# Substitutions in a nanobody against a bacterial DUF7674 protein

The target is a bacterial DUF7674 domain-containing protein.

Target sequence: MNSKKLNMMLIENFPNLIDKYNEEVEWQEGDDTGSHTVYGDVLAPYLIECIVQNNESEVIKILKFIERILELNIKYSDEVIAFSILERIEYEYRNSILLNSNYGELSKKVIEEIRKFNSQ

Starting nanobody sequence: QVQLVESGGGLVQAGGSLRLSCGASGTDFTLSQMGWYRQASGKQRELVASISTEGSAKYADSVKGRFTISRDNAKNTVYLQMNSLKPEDTAVYYCKAANLGGLIITAYWGQGTQVTVSS

All structures and binding effects here are computed predictions, not measurements.

Step 1. The starting nanobody is the first incumbent, or best design so far. What do Q33L, A98L and T106I do to it? Result: They are predicted to impair binding severely. Binder Gln33 in CDR1 and Ala98 in CDR3 both rest on target Phe83, while binder Thr106 grazes target Phe117. The variant cannot be placed reliably on the target. Two leucines may crowd the Phe83 ring, but no substitution is tested alone.

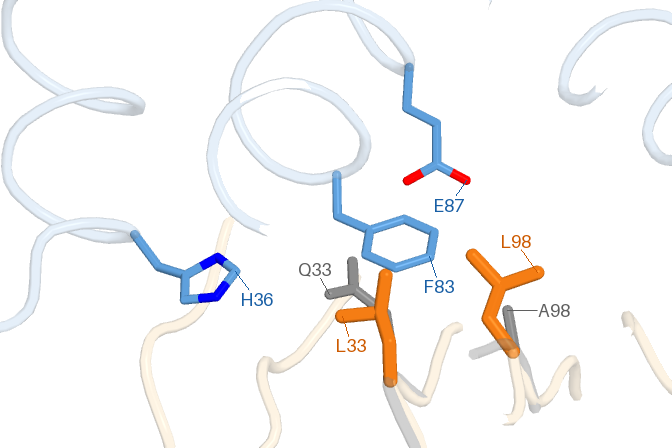
Q33L and A98L are overlaid on the earlier pose near target His36, Phe83 and Glu87, with old side chains gray, new ones orange and target residues blue. Here and below, any dashes link polar atoms that lie close in one sampled model; only those that persist from model to model count as bonds in the text.

Step 2. How do the CDR3 substitutions A98G, I104V and A107F fare? Result: They are computed to be highly unfavorable. Binder residues 98 and 104, now smaller, only brush their former packing partners, target Phe83 and Glu113. Where binder Ala107 meets only target Phe117, phenylalanine also reaches Phe83, Glu87 and Ile114. Meanwhile, binder Ile105 trades target Phe117 for Phe83. The added ring apparently fails to repay the packing disturbed around it.

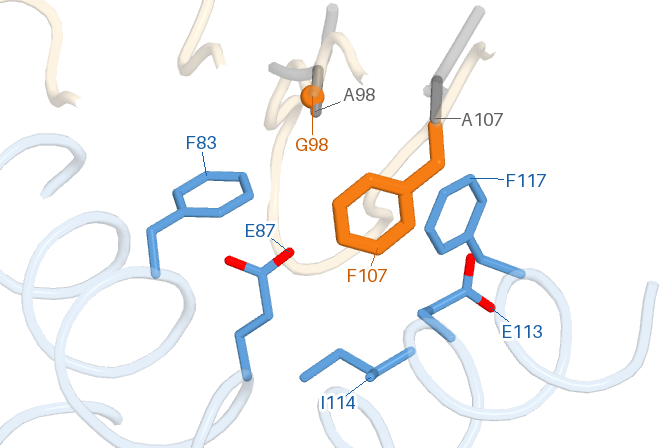
A107F and A98G are shown with target Phe83, Glu87, Ile114 and Phe117.

Step 3. What follows from S52T, L103N and I105G? Result: A much weaker binder is expected, with no dependable pose. In the incumbent, CDR2 Ser52 touches target His36. Binder Leu103 nestles among target Asp78, Leu106, Lys109 and Val110, and binder Ile105 covers target Glu113, Ile114 and Phe117. A polar amide and a missing side chain probably strip away much of this hydrophobic packing.

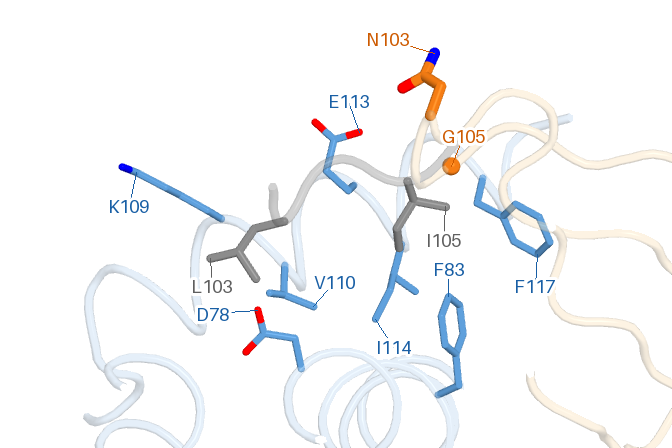
I105G and L103N appear beside target Asp78, Val110, Ile114 and Phe117.

Step 4. What is the effect of K96L, L103V and I104Y? Result: The set is predicted to impair binding greatly, leaving the pose uncertain. Leucine cannot reproduce the salt bridge from binder Lys96 to target Glu87. Valine shortens the reach of binder position 103, and tyrosine adds bulk beside target Glu113. Any of these could contribute.

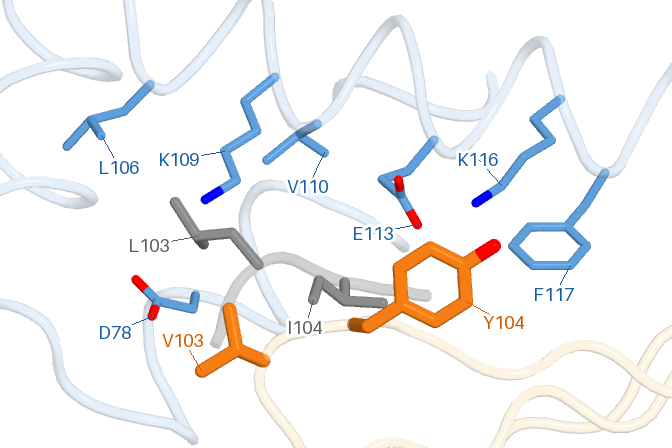
L103V and I104Y are laid onto the earlier pose by target Leu106, Val110 and Glu113.

Step 5. How does a variant with L100R, L103M and I105F compare? Result: It is expected to be a far weaker binder, and its placement is unresolved. Binder Leu100 lies against target Asp78, Glu79 and Phe83, with a backbone hydrogen bond to Lys75. Arginine could pair with those acids, but the set replaces three branched aliphatic side chains whose shapes may matter more.

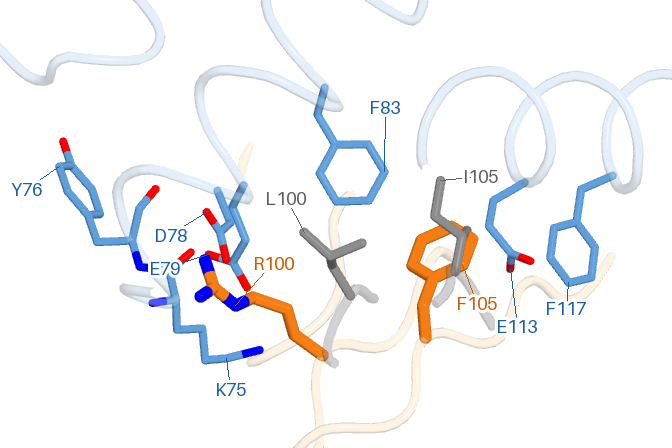
I105F and L100R are superimposed on the earlier pose near target Asp78, Glu79, Phe83 and Phe117.

Step 6. What happens with S56L, K58Y and L103W? Result: The combination is computed to be very unfavorable, and no clear pose emerges. In CDR2, Ser56 hydrogen-bonds to the side chain and backbone of target Thr37, and binder Lys58 to the backbone of target His36. Leucine lacks serine's hydroxyl, tyrosine removes a charge, and tryptophan may overfill the space that binder Leu103 occupies.

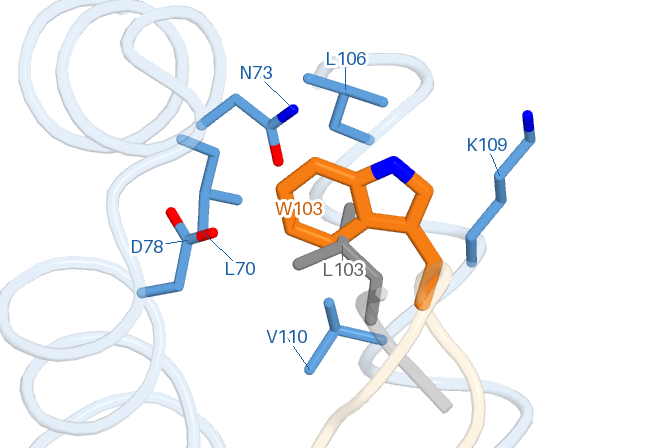
L103W is drawn among target Leu70, Asp78, Leu106, Lys109 and Val110.

Step 7. Do Q33M, N99M and L100H help or hurt? Result: They are predicted to impair binding sharply. Binder Gln33, Leu100 and, marginally, Asn99 all meet target Phe83. Histidine is flatter and more polar than leucine and may cover this patch poorly, although without a trustworthy pose the cause stays open.

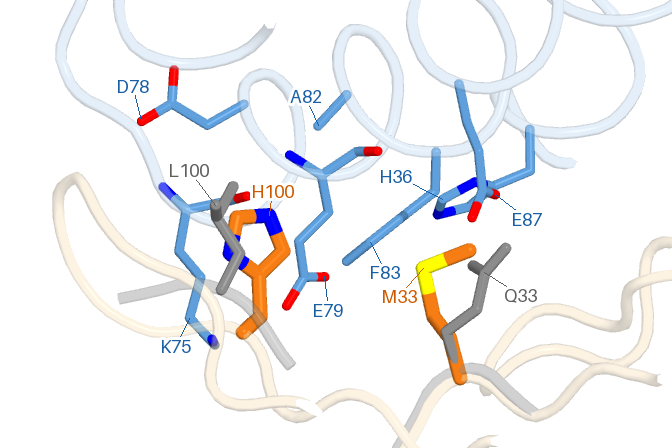
L100H and Q33M are set on the earlier pose beside target Asp78, Glu79 and Phe83.

Step 8. What do S56T, I104L and I105R bring? Result: The variant is expected to be a much weaker binder and has no reliable placement. The first two substitutions are conservative, whereas arginine puts a charge where binder Ile105 meets target Ile114 and Phe117. Burying that charge is a plausible cost, even with target Glu113 nearby.

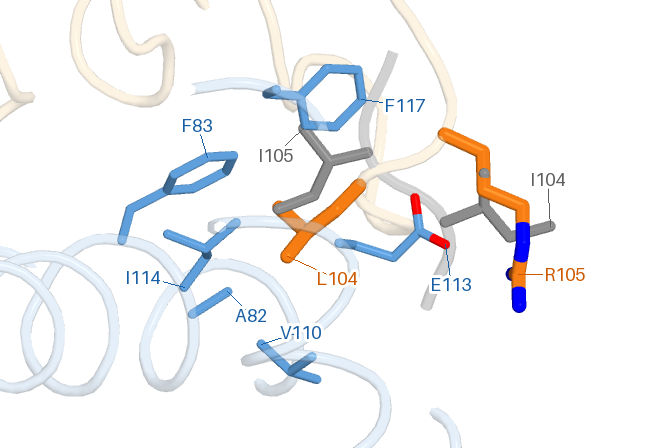
I105R and I104L are shown with target Glu113, Ile114 and Phe117.

Step 9. How does the incumbent respond to S56M, L100D and I105L? Result: The change is computed to be strongly unfavorable, with the pose undetermined. Methionine removes the binder hydroxyl facing target Thr37. Aspartate replaces a hydrophobic contact with a negative charge beside target Asp78 and Glu79, which probably repel it. I105L is chemically mild, but its own effect cannot be separated.

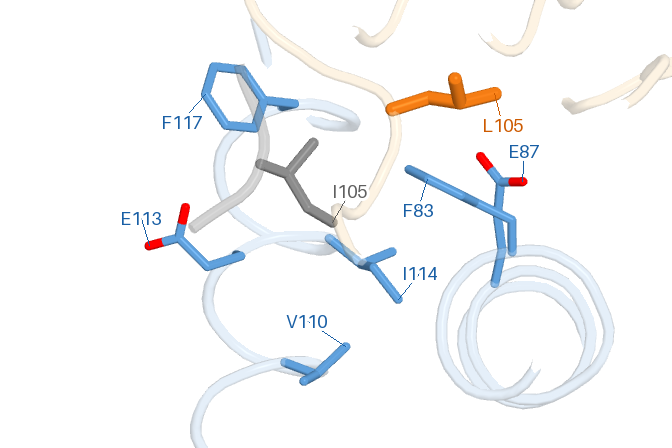
I105L is overlaid on the earlier pose near target Phe83, Glu113, Ile114 and Phe117.

Step 10. What comes of E54Q, S56G and K96Y? Result: They are predicted to impair binding heavily, and no convincing pose is found. CDR2 Glu54 leans on target His36 and hydrogen-bonds to target Tyr76. Glutamine removes its charge, glycine drops the hydroxyl near target Thr37, and tyrosine forfeits the salt bridge to target Glu87. These polar losses may add up.

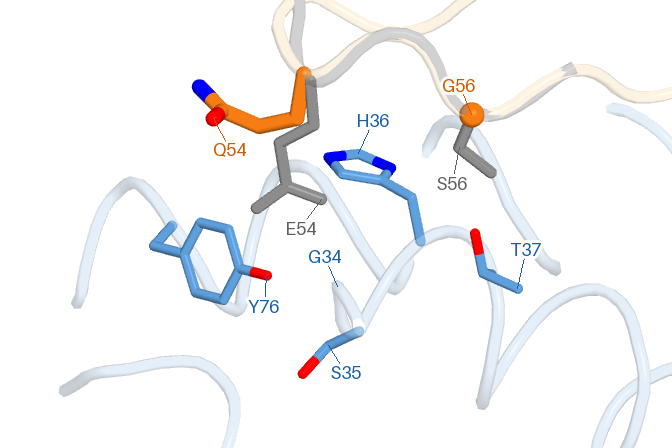
E54Q and S56G are placed on the earlier pose with target His36, Thr37 and Tyr76.

Step 11. What about A98L, L103S and T106R? Result: A far weaker binder is expected, with no settled pose. Serine is probably too small and polar to replace binder Leu103 against target Leu106 and Val110. The added bulk near target Phe83 and Phe117, from binder positions 98 and 106, could also be responsible.

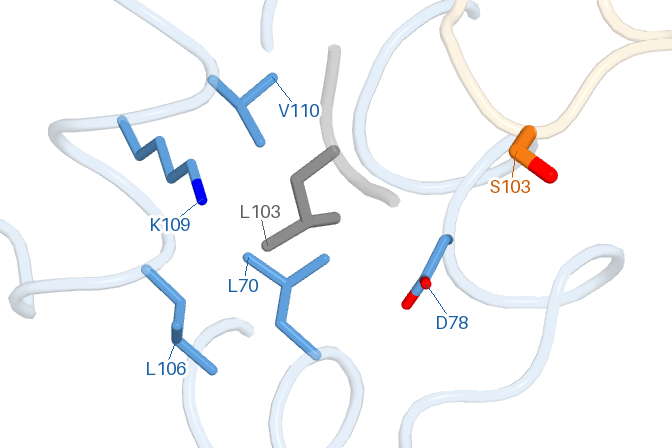
L103S is laid onto the earlier pose among target Asp78, Leu106, Lys109 and Val110.

Step 12. How do S52M, S56D and G102P affect the design? Result: They are computed to be very unfavorable, and the complex is poorly defined. Two small binder serines against target His36 give way to a longer side chain and a charged one. Binder Gly102 only skims target Lys109, but proline there may restrict how CDR3 bends.

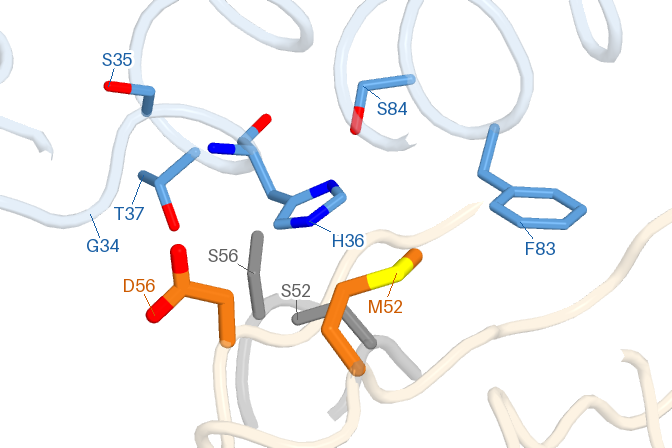
S56D and S52M appear with target Ser35, His36 and Thr37.

Step 13. Where do Q33V, E54V and S56G lead? Result: They are predicted to impair binding greatly, leaving no credible pose, so the starting design is still the incumbent. Binder position 33 becomes hydrophobic beside target Phe83, which seems chemically compatible. A likelier cost is losing the CDR2 side chains that hydrogen-bond to target Tyr76 and Thr37.

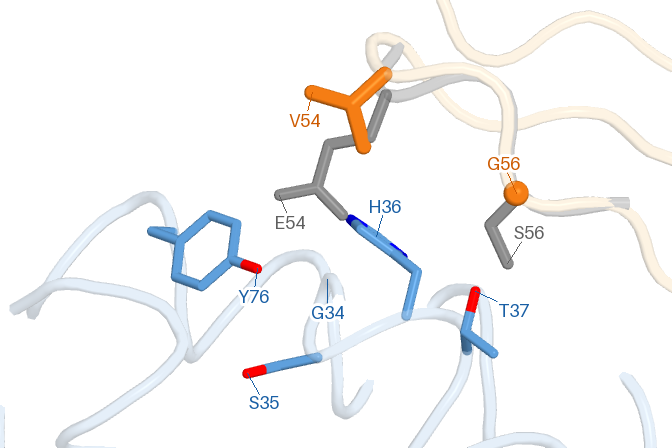
S56G and E54V are superimposed on the earlier pose by target His36, Thr37 and Tyr76.

Step 14. What happens with S52P, I105L and A107V? Result: They are predicted to improve binding, and the variant becomes the incumbent. Binder Pro52 keeps the contact with target His36, and binder Val107 the one with target Phe117. Binder Leu105 exchanges target Ile114 for Phe83, retaining Phe117 and its backbone hydrogen bond to Glu113. The pose shifts: binder Ser32 gains a hydrogen bond to target Glu79, while framework Tyr37 and Gln44 lose theirs to target Glu87 and Arg94. Proline may stiffen CDR2 while the aliphatic substitutions refine the fit. I105L also occurs in step 9, so its companions evidently matter.

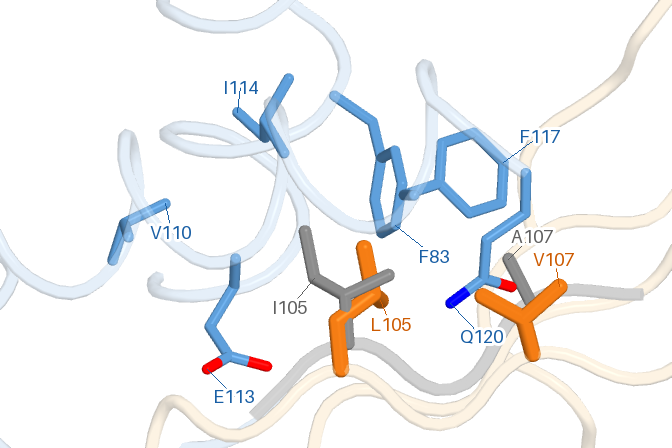
I105L and A107V are shown against target Phe83, Glu113, Ile114 and Phe117.

Step 15. What do K96L, L103S and L105R do to this incumbent? Result: The variant is expected to be a much weaker binder and cannot be positioned with confidence. Binder Lys96 now has no stable target contact to lose. Suspicion therefore falls on replacing the two leucines, which turns polar side chains toward target Leu106, Val110, Phe83 and Phe117, echoing steps 8 and 11.

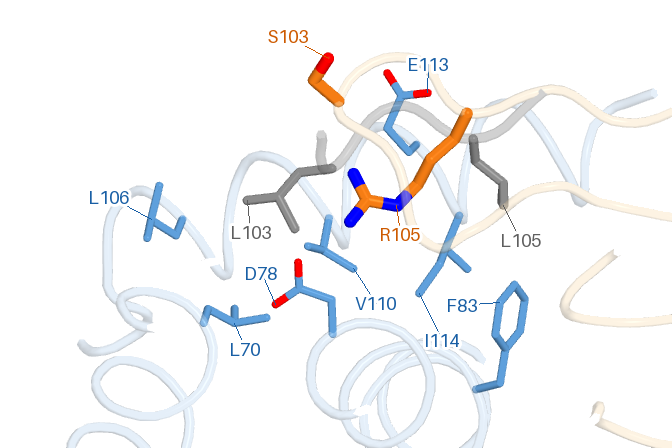
L105R and L103S are set on the earlier pose near target Phe83, Leu106, Val110 and Glu113.

Step 16. How do Q33V, A98Q and G101L fare? Result: They are computed to be favorable, and all are carried forward. Binder Val33 stays against target Phe83, while binder Gln98 brushes that ring, as alanine does, and also target Glu87. Unlike glycine, binder Leu101 rests on target Lys75, whose long carbon chain can suit a hydrophobic partner. Binder Phe29 and Leu100 gain packing with target Lys75 and Phe83, respectively, though binder Lys58 loses a hydrogen bond to the Phe83 backbone. Added nonpolar contact may explain the gain, and Q33V now looks less likely to be the problem in step 13.

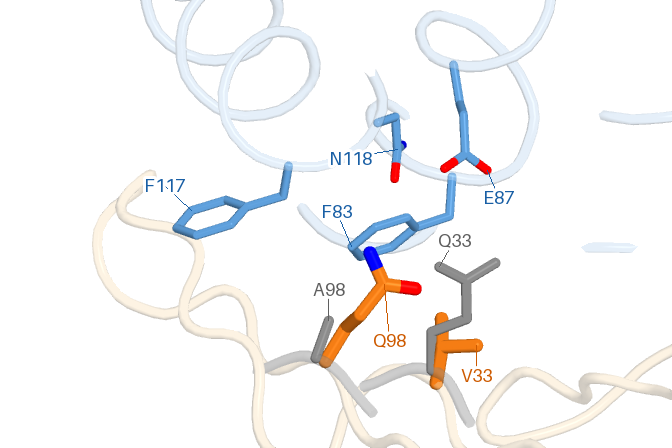
Q33V and A98Q are drawn with target Phe83, Glu87 and Phe117.

Step 17. What is the effect of L31I, E54D and N99L? Result: The variant is expected to be a stronger binder and becomes the incumbent. Binder position 31 has no lasting target contact before or after. Binder Asp54 preserves glutamate's hydrogen bonds to target Tyr76 and the backbone of Ser35 and His36, while binder Leu99 gives up asparagine's bond to target Lys75. Elsewhere, binder Ser56 gains a hydrogen bond to target Thr37, and binder Leu105 reaches target Ile114. However, binder Phe29 and Ser32 lose contacts with target Lys75, and binder Lys58 loses a salt bridge to target Glu87. The shorter acid may hold the same network more rigidly, but these mixed changes do not clearly explain the gain.

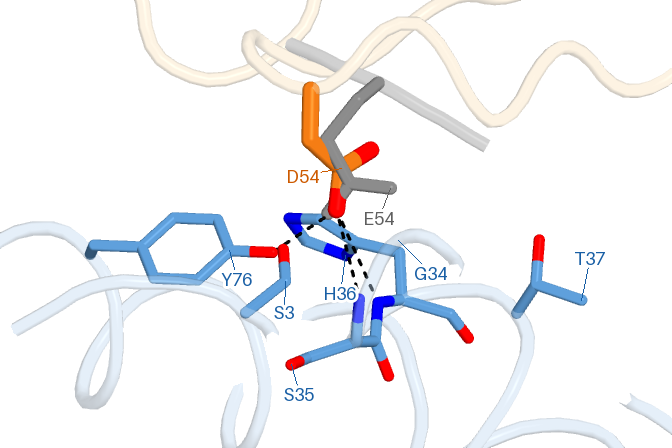
E54D appears beside target Gly34, Ser35, His36 and Tyr76.

Step 18. What follows from S32T, D54S and L101F? Result: They are predicted to impair binding severely, with no dependable pose, so the incumbent stands. Threonine adds a methyl where binder Ser32 fits against target Glu79 and Phe83, and phenylalanine adds bulk at target Lys75. Serine probably cannot sustain the hydrogen-bond network of binder Asp54, though its share of the loss is unknown.

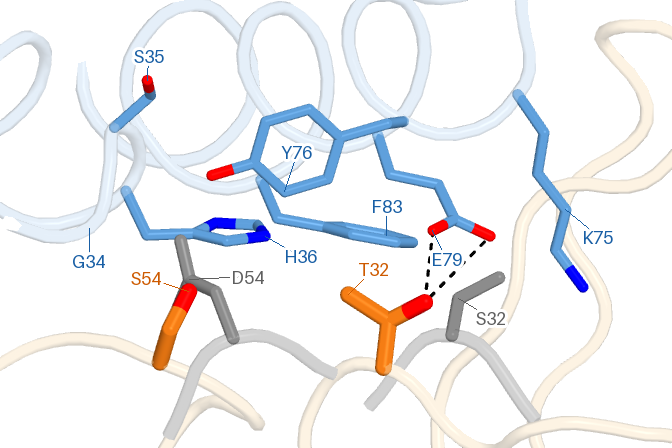
D54S and S32T are shown with target Ser35, His36, Tyr76, Glu79 and Phe83.

The best design is the one from step 17, which also carries the substitutions of steps 14 and 16. It is expected to be a far stronger binder than the start.

Final sequence: QVQLVESGGGLVQAGGSLRLSCGASGTDFTISVMGWYRQASGKQRELVASIPTDGSAKYADSVKGRFTISRDNAKNTVYLQMNSLKPEDTAVYYCKAQLLLGLILTVYWGQGTQVTVSS

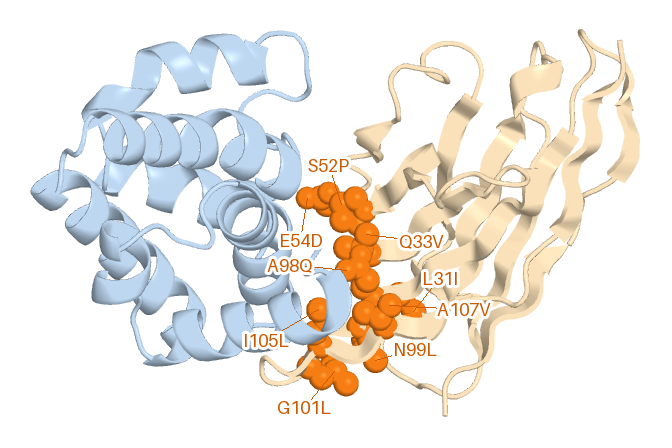
The whole final complex has the target in pale blue and the binder in pale orange, with side chains that differ from the start as orange spheres.

What does this target want from a binder? The predictions favor medium-sized aliphatic side chains along CDR3: Leu100 against target Asp78, Glu79 and Phe83; Leu101 on target Lys75; Leu103 by target Leu106 and Val110; Leu105 across target Phe83, Ile114 and Phe117; and Val107 on target Phe117. Binder Val33 and Gln98 help cover target Phe83, and binder Pro52 rests on target His36.

They also favor short polar partners around that packing: binder Asp54 for target Tyr76 and the Ser35–His36 backbone, binder Ser56 for target Thr37, and binder Ser32 for target Glu79. The binder backbone at positions 30, 102 and 105 adds hydrogen bonds to target Lys75, Lys109 and Glu113, respectively.

Because the substitutions come in groups, individual preferences remain inferences. With that limit, the predictions argue against replacing binder Leu100, Leu103 or Ser56, removing the acid at 54, putting glycine or arginine at 105, and adding aromatic bulk to the contact face of CDR3.